Side-chain swaps in a nanobody against an ArnR1-like winged helix-turn-helix protein

The starting design is a 126-residue nanobody modelled against an ArnR1-like winged helix-turn-helix domain-containing protein from the TACK group of archaea. All structures and outcomes here are computed predictions, and none has been checked by experiment.

Target sequence: MTQKRSRLEIYLDVLRAIRKGVNKPTRIMYKTNLSWKPLQEILESMTSQEIIKKIEVNKRKKYVITEKGLNVLRYFEEMMELINIEH

Starting nanobody: DVQLVESGGGLVQAGGSLRVSCAASGRTSSIKSYGWFRQAPGKEREFVAAILSSLGLTYYADSVKGRFTISRDSAKNTVYLQMNSLKPEDTAVYYCAASRYLIVEIEGPIELVNYWGQGTQVTVSS

This is the structural model for those sequences.
């Protein structure tokens, strides 16, 4: 049986990539198996909610995770561990 | 406007332990992460460990996991690196770092550092 990722799972996959330092949209697309338009919508949503932040470092633009974004990941991962969901 | 001063470096035998300290002063309210980097002769400065100032979470380079512990005393505004089971390969100048961003992964963390200390020499002899 083929299982589609939920909206939340897709959101968290993008956020995990950014936490690991994957900061270019094209690389995020490949890491998360997303097309351009859905990824742009997710990035805009995460940025507007201050889950991630777009910054300029050494004249290069990148996305970085915020404390709110890190907490989102930690709470979700802790919840999954507590309920012991098998794949 | 943030000053970092390291201390506690020195000479130690392989297998020994050493603790280095970093006193932070100035406008530290904007700092989200503190960390330690090190630079061996002829090599680039590399990430060692980070601690998040608000959440207290810690992150380590693979080469030091299980041997090094970063901690912070917020009352003294001081960051520590306890180094156990030291190896000659750990010989380096250890730099305290502070960032307005979270240092949570090792990919590109040096670019996020806003303030550096002067460094303290750690030498591990066999």
């Amino acid at each position: 049986m083929t299982q589609k990722r939920s909206r939340l799972e897709i959101y968290l996959d993008v956020l995990r990539a950014i936490r690991k330092g994957v900061n270019k949209p094209t690389r995020i697309m490949y890491k998360t198996n997303l097309s351009w338009k859905p990824l742009q919508e997710i990035l805009e949503s995460m940025t507007s909610q201050e889950i991630i932040k777009k910054i300029e470092v050494n004249k290069r633009k990148k996305y970085v995770i915020t404390e709110k974004g890190l907490n989102v990941l930690r709470y979700f991962e802790e919840m999954m561990e507590l309920i012991n969901i098998e794949h | 406007d943030v000053q970092l001063v390291e201390s506690g470096g020195g000479l130690v035998q392989a297998g020994g332990s050493l603790r280095v300290s970093c006193a932070a002063s100035g406008r530290t309210s904007s700092i989200k992460s503190y960390g330690w980097f090190r630079q061996a002769p002829g090599k680039e400065r590399e990430f060692v460990a980070a601690i998040l100032s608000s959440l207290g979470l810690t992150y380590y380079a693979d080469s030091v996991k299980g041997r090094f512990t970063i901690s912070r005393d917020s009352a003294k505004n001081t960051v520590y690196l306890q180094m156990n089971s030291l190896k000659p390969e750990d010989t380096a100048v250890y730099y305290c770092a502070a960032s307005r961003y979270l240092i949570v992964e090792i990919e590109g963390p040096i670019e996020l550092v806003n303030y550096w200390g002067q460094g303290t020499q750690v030498t591990v002899s066999s």

Residues are numbered sequentially along each chain, not by an antibody scheme. The nanobody binds mainly through CDR3, its third binding loop. Its Tyr101 and Leu112 rest on the target's strand residues Ile55 and Val64, respectively, and its Glu111 forms a salt bridge with target Lys62. Binder Leu102 lies against target Ile65, Thr66, Glu67 and Leu70, while binder Val104 and Glu105 meet the target's helical Arg19 and Lys20. From CDR2, Leu57 reaches target Arg74.

Every swap is in the nanobody. Each trial is compared with the parent sequence, meaning the best design up to that point.

Trial 1. What does p.Leu55Trp do in CDR2? Result: The variant is expected to be a weaker binder. Leu55 only grazes target Leu70 and Asn71, and with tryptophan there the complex has no reliable predicted arrangement. The large indole ring may be hard to accommodate at this edge of the interface.

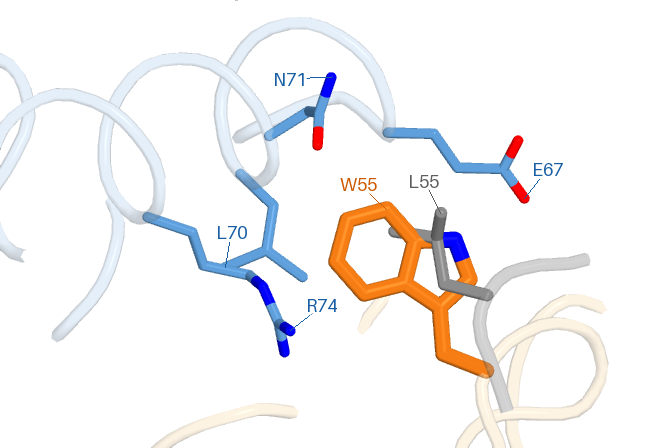
The p.Leu55Trp swap near target Glu67, Leu70, Asn71 and Arg74, with the old side chain gray, the new one orange and target residues blue. Only one of the repeated predictions is pictured each time, with dashes for its possible hydrogen bonds; only those that persist from model to model count as bonds in the text.

Trial 2. How does p.Leu112Arg, in CDR3, compare? Result: A much weaker binder is expected. Leu112 makes a hydrophobic contact with target Val64, whereas the arginine variant cannot be placed with any certainty. A positive charge probably suits neither that nonpolar surface nor the nearby target Lys62.

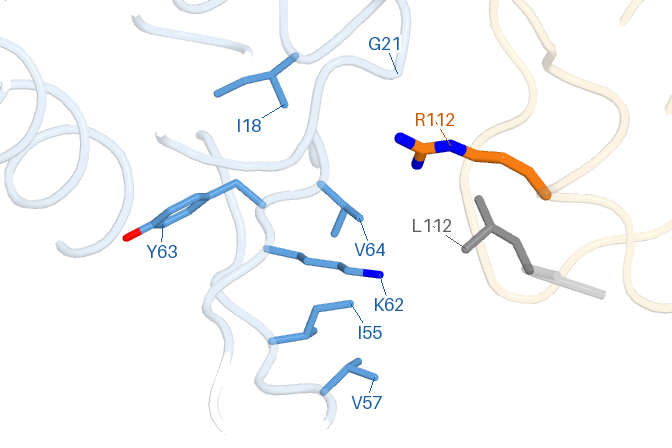
The p.Leu112Arg swap with target Ile55, Val57, Lys62 and Val64.

Trial 3. What follows from p.Leu55Ile? Result: This variant is expected to bind more weakly. Leucine's light touch on target Leu70 and Asn71 gives way to an uncertain binding mode. Isoleucine is the same size but branches closer to the backbone, so shape may matter here, although such faint contacts explain little.

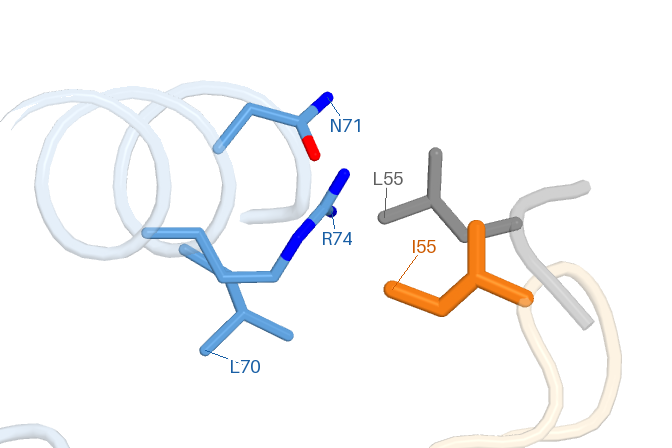
The p.Leu55Ile swap beside target Leu70, Asn71 and Arg74.

Trial 4. What is the effect of p.Lys32Asn/p.Val104Gly/p.Glu105Arg/p.Ile110Ser, spanning CDR1 and CDR3? Result: The combination is expected to be a far weaker binder. In the parent sequence, Lys32 brushes target Glu67, Val104 and Glu105 lean on target Arg19 and Lys20, and Ile110 has no lasting contact. The variant has no dependable fit. Removing the valine side chain and putting arginine beside basic residues are plausible costs, but neither is tested alone.

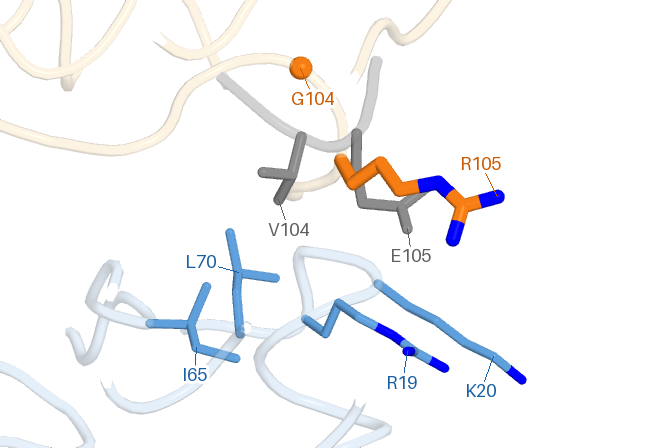
The p.Val104Gly and p.Glu105Arg swaps with target Arg19, Lys20, Ile65 and Leu70.

Trial 5. How does the nanobody respond to p.Leu57Pro/p.Glu105Pro? Result: Weaker binding is expected. Leu57 meets target Arg74 and Glu105 meets target Lys20 beforehand, but the variant's position is unresolved. Proline restricts the backbone and lacks an amide hydrogen, so it could distort either CDR2 or CDR3.

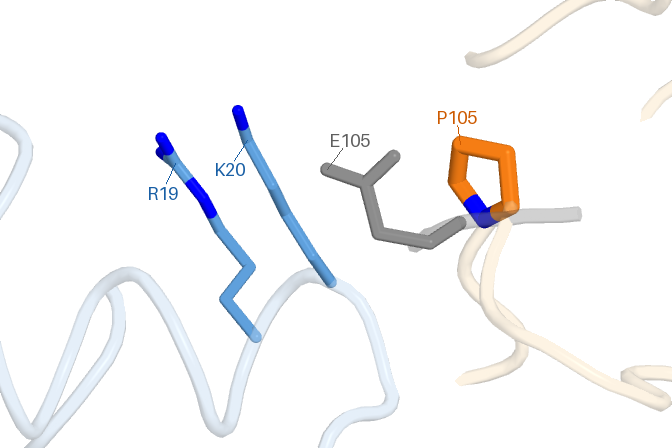
The p.Glu105Pro swap, laid onto the parent's pose, near target Arg19 and Lys20.

Trial 6. What happens with p.Leu55Lys/p.Glu105Asp? Result: The pair is expected to give a weaker binder, and no trustworthy complex emerges. Lysine brings charge to a position that skims target Leu70, while aspartate shortens the acidic side chain lying against target Lys20. Other swaps of Leu55 are unfavorable on their own, so the aspartate need not be responsible.

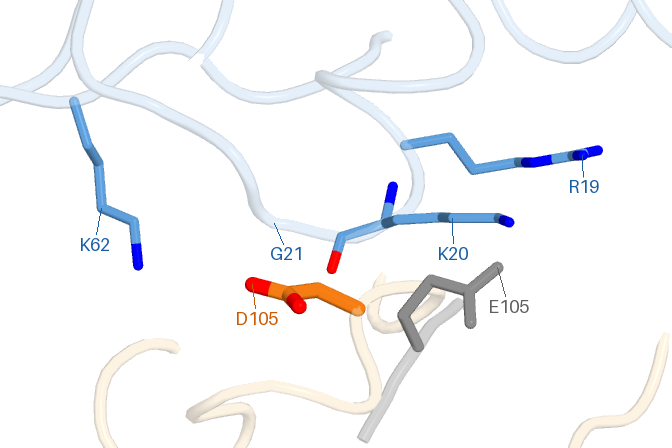
The p.Glu105Asp swap, overlaid on the parent's pose, with target Arg19, Lys20, Gly21 and Lys62.

Trial 7. How does p.Leu55Val/p.Leu102Glu fare? Result: It is expected to be a much weaker binder. Leu102 nestles against target Ile65, Thr66, Glu67 and Leu70, while Leu55 is peripheral, and the variant finds no convincing fit. Glutamate would put a negative charge against nonpolar groups and near target Glu67. That is a likely penalty, though the valine may contribute.

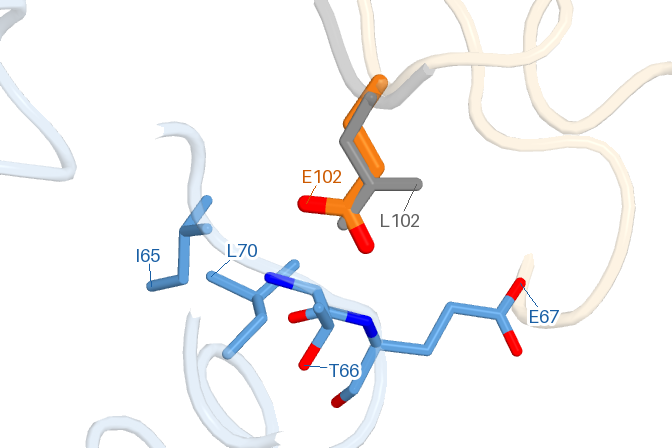
The p.Leu102Glu swap, placed on the parent's pose, with target Ile65, Thr66, Glu67 and Leu70.

Trial 8. What comes of p.Ser54Tyr/p.Glu111Gln? Result: The expectation is a weaker binder. Ser54 in CDR2 just reaches target Glu67, and Glu111 pairs with target Lys62. After the swaps, the binding mode is unclear. Glutamine lacks the charge needed for a salt bridge, and tyrosine adds considerable bulk, so either could account for the loss.

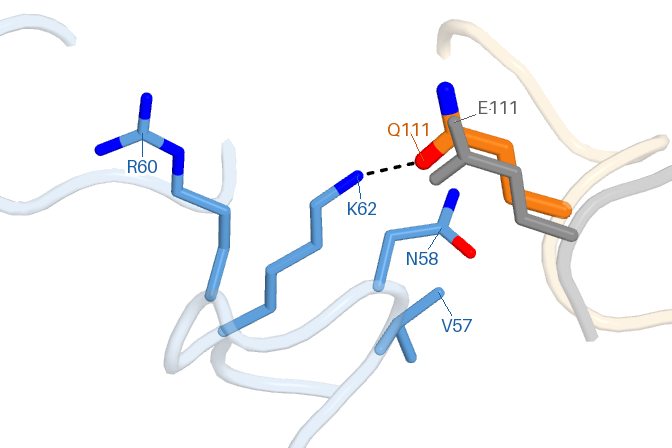
The p.Glu111Gln swap near target Val57, Asn58, Arg60 and Lys62.

Trial 9. What does p.Leu102His/p.Val104Asp do within CDR3? Result: Far weaker binding is expected. Leu102 covers the patch around target Ile65 and Leu70, and Val104 lies along target Arg19, but the variant cannot be reliably positioned. Both replacements are more polar, which suggests that nonpolar contact is worth more here than a possible charge pair with Arg19.

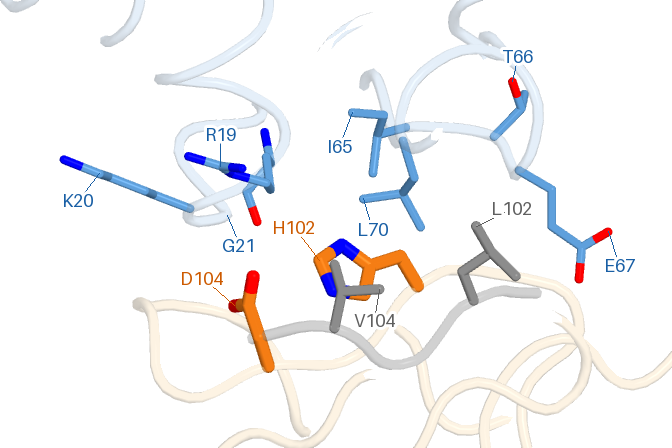
The p.Leu102His and p.Val104Asp swaps with target Arg19, Lys20, Ile65, Glu67 and Leu70.

Trial 10. What is the outcome of p.Tyr101His? Result: The histidine variant is expected to be a weaker binder. Tyr101 sits against target Ile55, and its replacement leaves the complex poorly defined. Histidine keeps a ring, but its more polar character probably matches this hydrophobic strand surface less well.

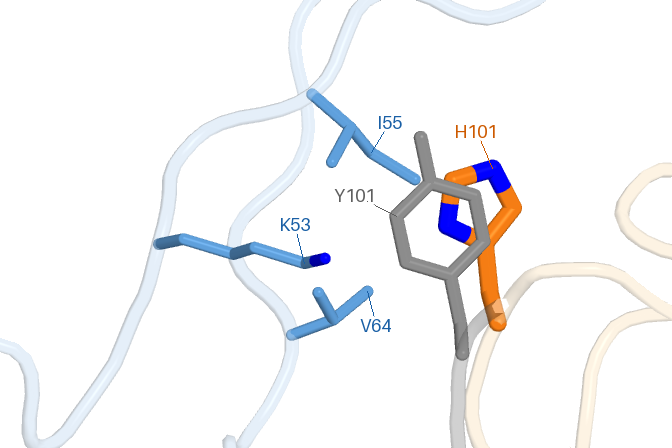
The p.Tyr101His swap beside target Lys53, Ile55 and Val64.

Trial 11. How does p.Tyr101Ser/p.Glu111Asp compare? Result: It is expected to bind more weakly, and it has no settled placement. Serine offers little nonpolar surface to target Ile55, where the tyrosine rests. Aspartate keeps the charge of Glu111 but may fall short of target Lys62. The two effects cannot be separated.

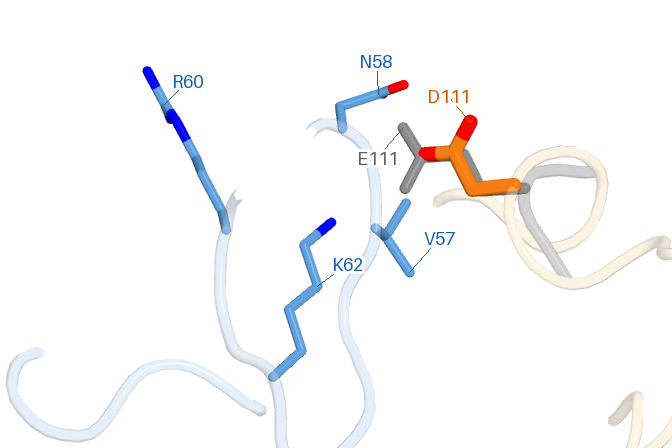
The p.Glu111Asp swap with target Val57, Asn58, Arg60 and Lys62.

Trial 12. What does p.Glu105Gly do? Result: The variant is expected to be a comparable binder, and the parent sequence stays. Glu105 rests on target Lys20, whereas glycine only skirts Arg19 and Lys20. Elsewhere, binder Glu107 gains a salt bridge to target Lys31, and binder Glu111 gains a hydrogen bond to target Asn23 and close contact with Lys62. These may offset the loss, leaving the side chain at 105 dispensable.

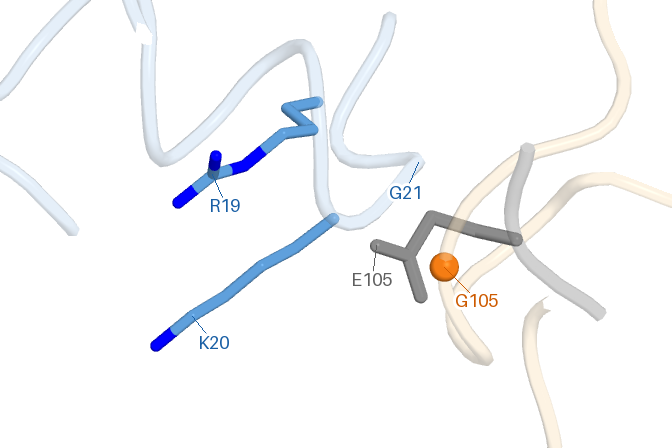
The p.Glu105Gly swap near target Arg19, Lys20 and Gly21.

Trial 13. What is the effect of p.Leu102Val/p.Glu105Gly/p.Glu107Asp/p.Gly108Asn, all in CDR3? Result: This design is expected to be a stronger binder and becomes the parent sequence. Val102 keeps leucine's contacts with target Ile65, Thr66, Glu67 and Leu70, and Gly105 has only a light touch on Arg19 and Lys20. Asp107 grazes target Lys20, where glutamate grazed both Lys20 and Gly21. Position 108 still makes no steady contact, and binder Leu57 loses its hold on target Arg74. These contacts do not explain the gain, and no single swap can be credited.

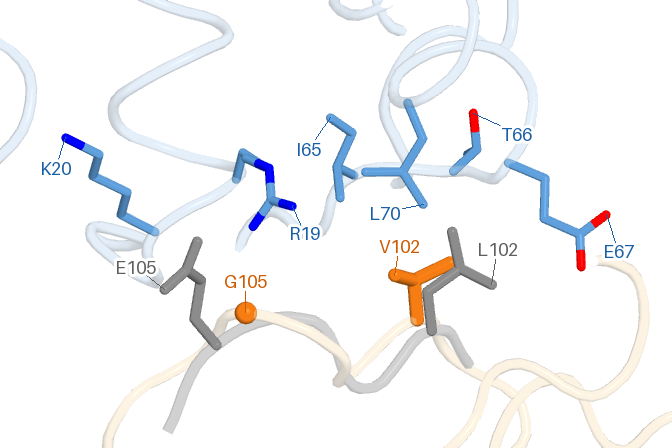
The p.Leu102Val and p.Glu105Gly swaps with target Arg19, Lys20, Ile65, Thr66, Glu67 and Leu70.

Trial 14. What follows from p.Tyr101Val/p.Val102Ile? Result: A stronger binder is expected, so both swaps join the parent sequence. Tyr101 by now touches target Lys53, Ile55 and Val64, and valine retains Ile55 and Val64. Ile102 meets the same target residues as Val102, with one more carbon. Branched aliphatic side chains appear to suit these neighboring patches, although the share of each swap is unknown.

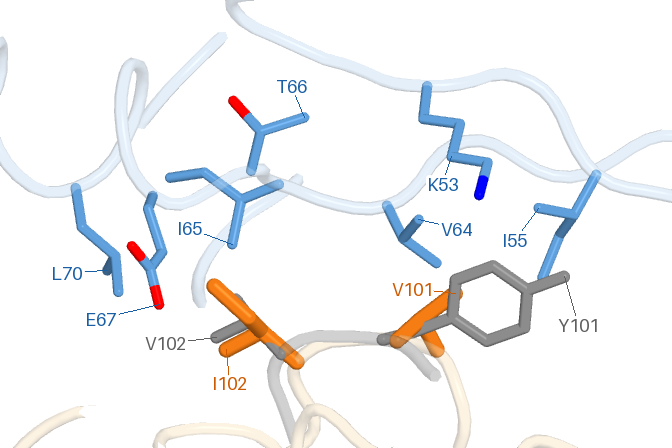
The p.Tyr101Val and p.Val102Ile swaps with target Lys53, Ile55, Val64, Ile65, Glu67 and Leu70.

Trial 15. How does p.Asp107Thr/p.Leu112Phe fare? Result: The variant is expected to be a weaker binder. Thr107 brushes target Lys20 as aspartate does. Phe112 extends beyond leucine's partner, target Val64, to Asn23, Ile55, Val57 and Lys62, so wider contact does not guarantee a better prediction. The ring may crowd the site, or the lost negative charge may matter near basic target residues.

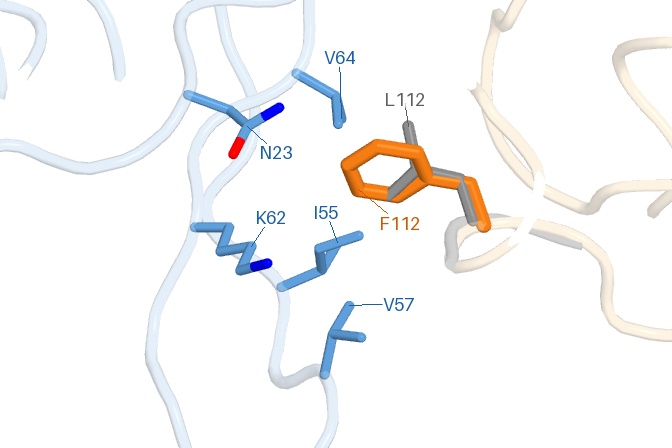
The p.Leu112Phe swap among target Asn23, Ile55, Val57, Lys62 and Val64.

Trial 16. What happens with p.Ser54Asn/p.Gly105Arg? Result: Binding is expected to be much weaker. In the parent sequence, Ser54 hydrogen-bonds to target Glu67 and Gly105 lies lightly against target Arg19 and Lys20. The variant's fit is uncertain. Arginine could be repelled by those basic residues, and asparagine could upset the hydrogen bond.

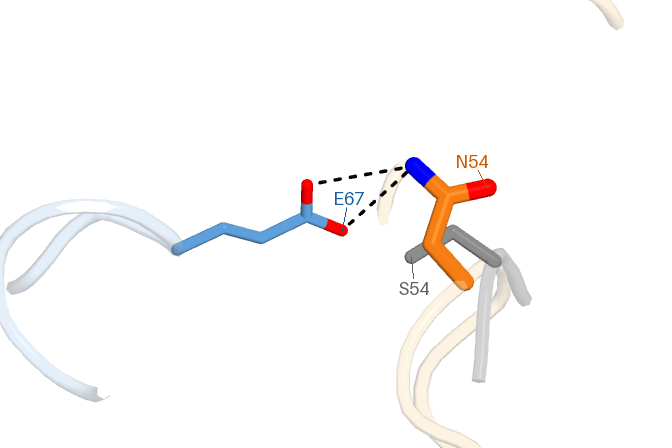
The p.Ser54Asn swap beside target Glu67.

Trial 17. What does p.Leu52Trp/p.Leu57Phe do in CDR2? Result: The expectation is a far weaker binder. Leu52 skims target Glu67 and Leu70, and Leu57 skims target Arg19 and Leu70. With both made aromatic, no credible arrangement is predicted. The rings may crowd the target helix or reshape the binder's own loop.

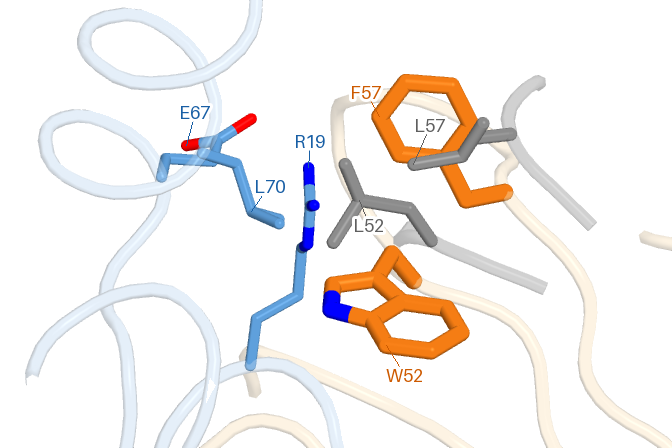
The p.Leu52Trp and p.Leu57Phe swaps near target Arg19, Glu67 and Leu70.

Trial 18. How does the nanobody respond to p.Ile102Tyr/p.Val104Asp? Result: It is expected to become a much weaker binder, with no clear position on the target. Ile102 occupies the patch around target Ile65 and Leu70, and the backbone of Val104 hydrogen-bonds to target Arg19. Tyrosine may be too large and aspartate too polar. As in trial 9, changing both positions leaves the cause open.

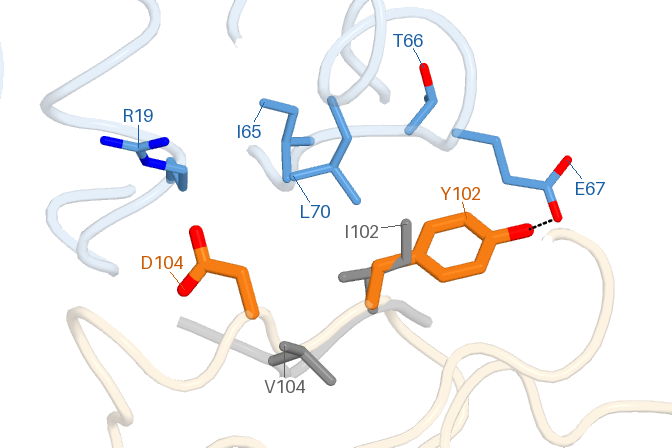
The p.Ile102Tyr and p.Val104Asp swaps with target Arg19, Ile65, Thr66, Glu67 and Leu70.

Trial 19. What is the effect of p.Ile106Gly in CDR3? Result: The variant is expected to be a much stronger binder and becomes the parent sequence. Ile106 presses against target Gly21, whereas glycine only brushes Lys20 and Gly21. Binder Asp107 gains a backbone-to-backbone hydrogen bond with Gly21, and binder Leu55 settles against target Glu67 and Leu70. The Ser54 hydrogen bond to target Glu67 and the Ile102 contact with target Leu70 are lost. Removing the side chain probably gives CDR3 the room or flexibility to approach the target's loop.

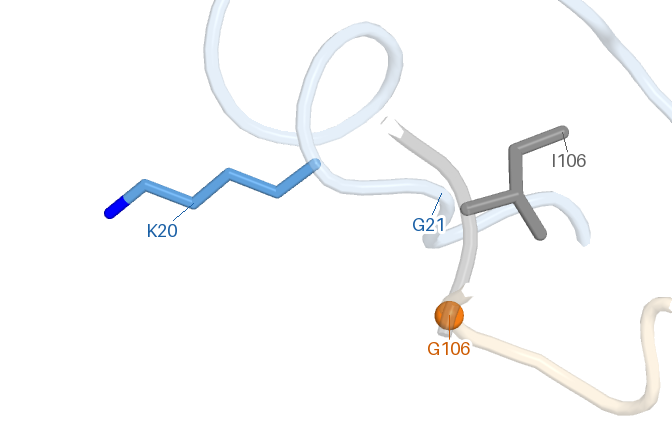
The p.Ile106Gly swap near target Lys20 and Gly21, with the old binder laid onto the new pose.

The best design overall comes from trial 19 and carries p.Tyr101Val/p.Leu102Ile/p.Glu105Gly/p.Ile106Gly/p.Glu107Asp/p.Gly108Asn relative to the start. It is expected to be a much stronger binder than the starting nanobody, and its interface is predicted with confidence.

Final nanobody: DVQLVESGGGLVQAGGSLRVSCAASGRTSSIKSYGWFRQAPGKEREFVAAILSSLGLTYYADSVKGRFTISRDSAKNTVYLQMNSLKPEDTAVYYCAASRVIIVGGDNPIELVNYWGQGTQVTVSS

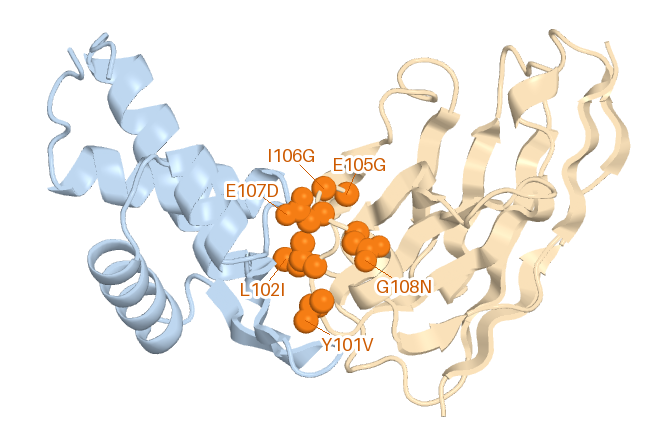
The whole final complex, with the target pale blue, the binder pale orange and side chains that differ from the start as orange spheres.

Against this target, the predictions favor moderately sized aliphatic side chains at the nonpolar contacts. Binder Val101 meets target Lys53 and Val64, Ile102 meets Ile65, Thr66 and Glu67, Val104 meets Lys20, and Leu112 meets Val64. In CDR2, Leu55 covers target Glu67 and Leu70, and every variant that replaces it is predicted to bind more weakly.

They also favor acidic residues facing the target's basic ones. Binder Glu111 forms a salt bridge with target Lys62 and lies against Val57. Binder Asp107 forms a salt bridge with target Arg27 and hydrogen-bonds to the target loop at Gly21 and Asn23. Just before it, glycine is tolerated at 105 and strongly favored over isoleucine at 106, apparently because it lets the backbones meet.

The predictions argue against arginine at binder position 112, histidine at 101, and tryptophan or isoleucine at 55. On the less certain evidence of combined swaps, they also discourage polar or charged residues at 102 and 104, arginine at 105, replacing Glu111, and adding aromatic bulk to CDR2 or position 112.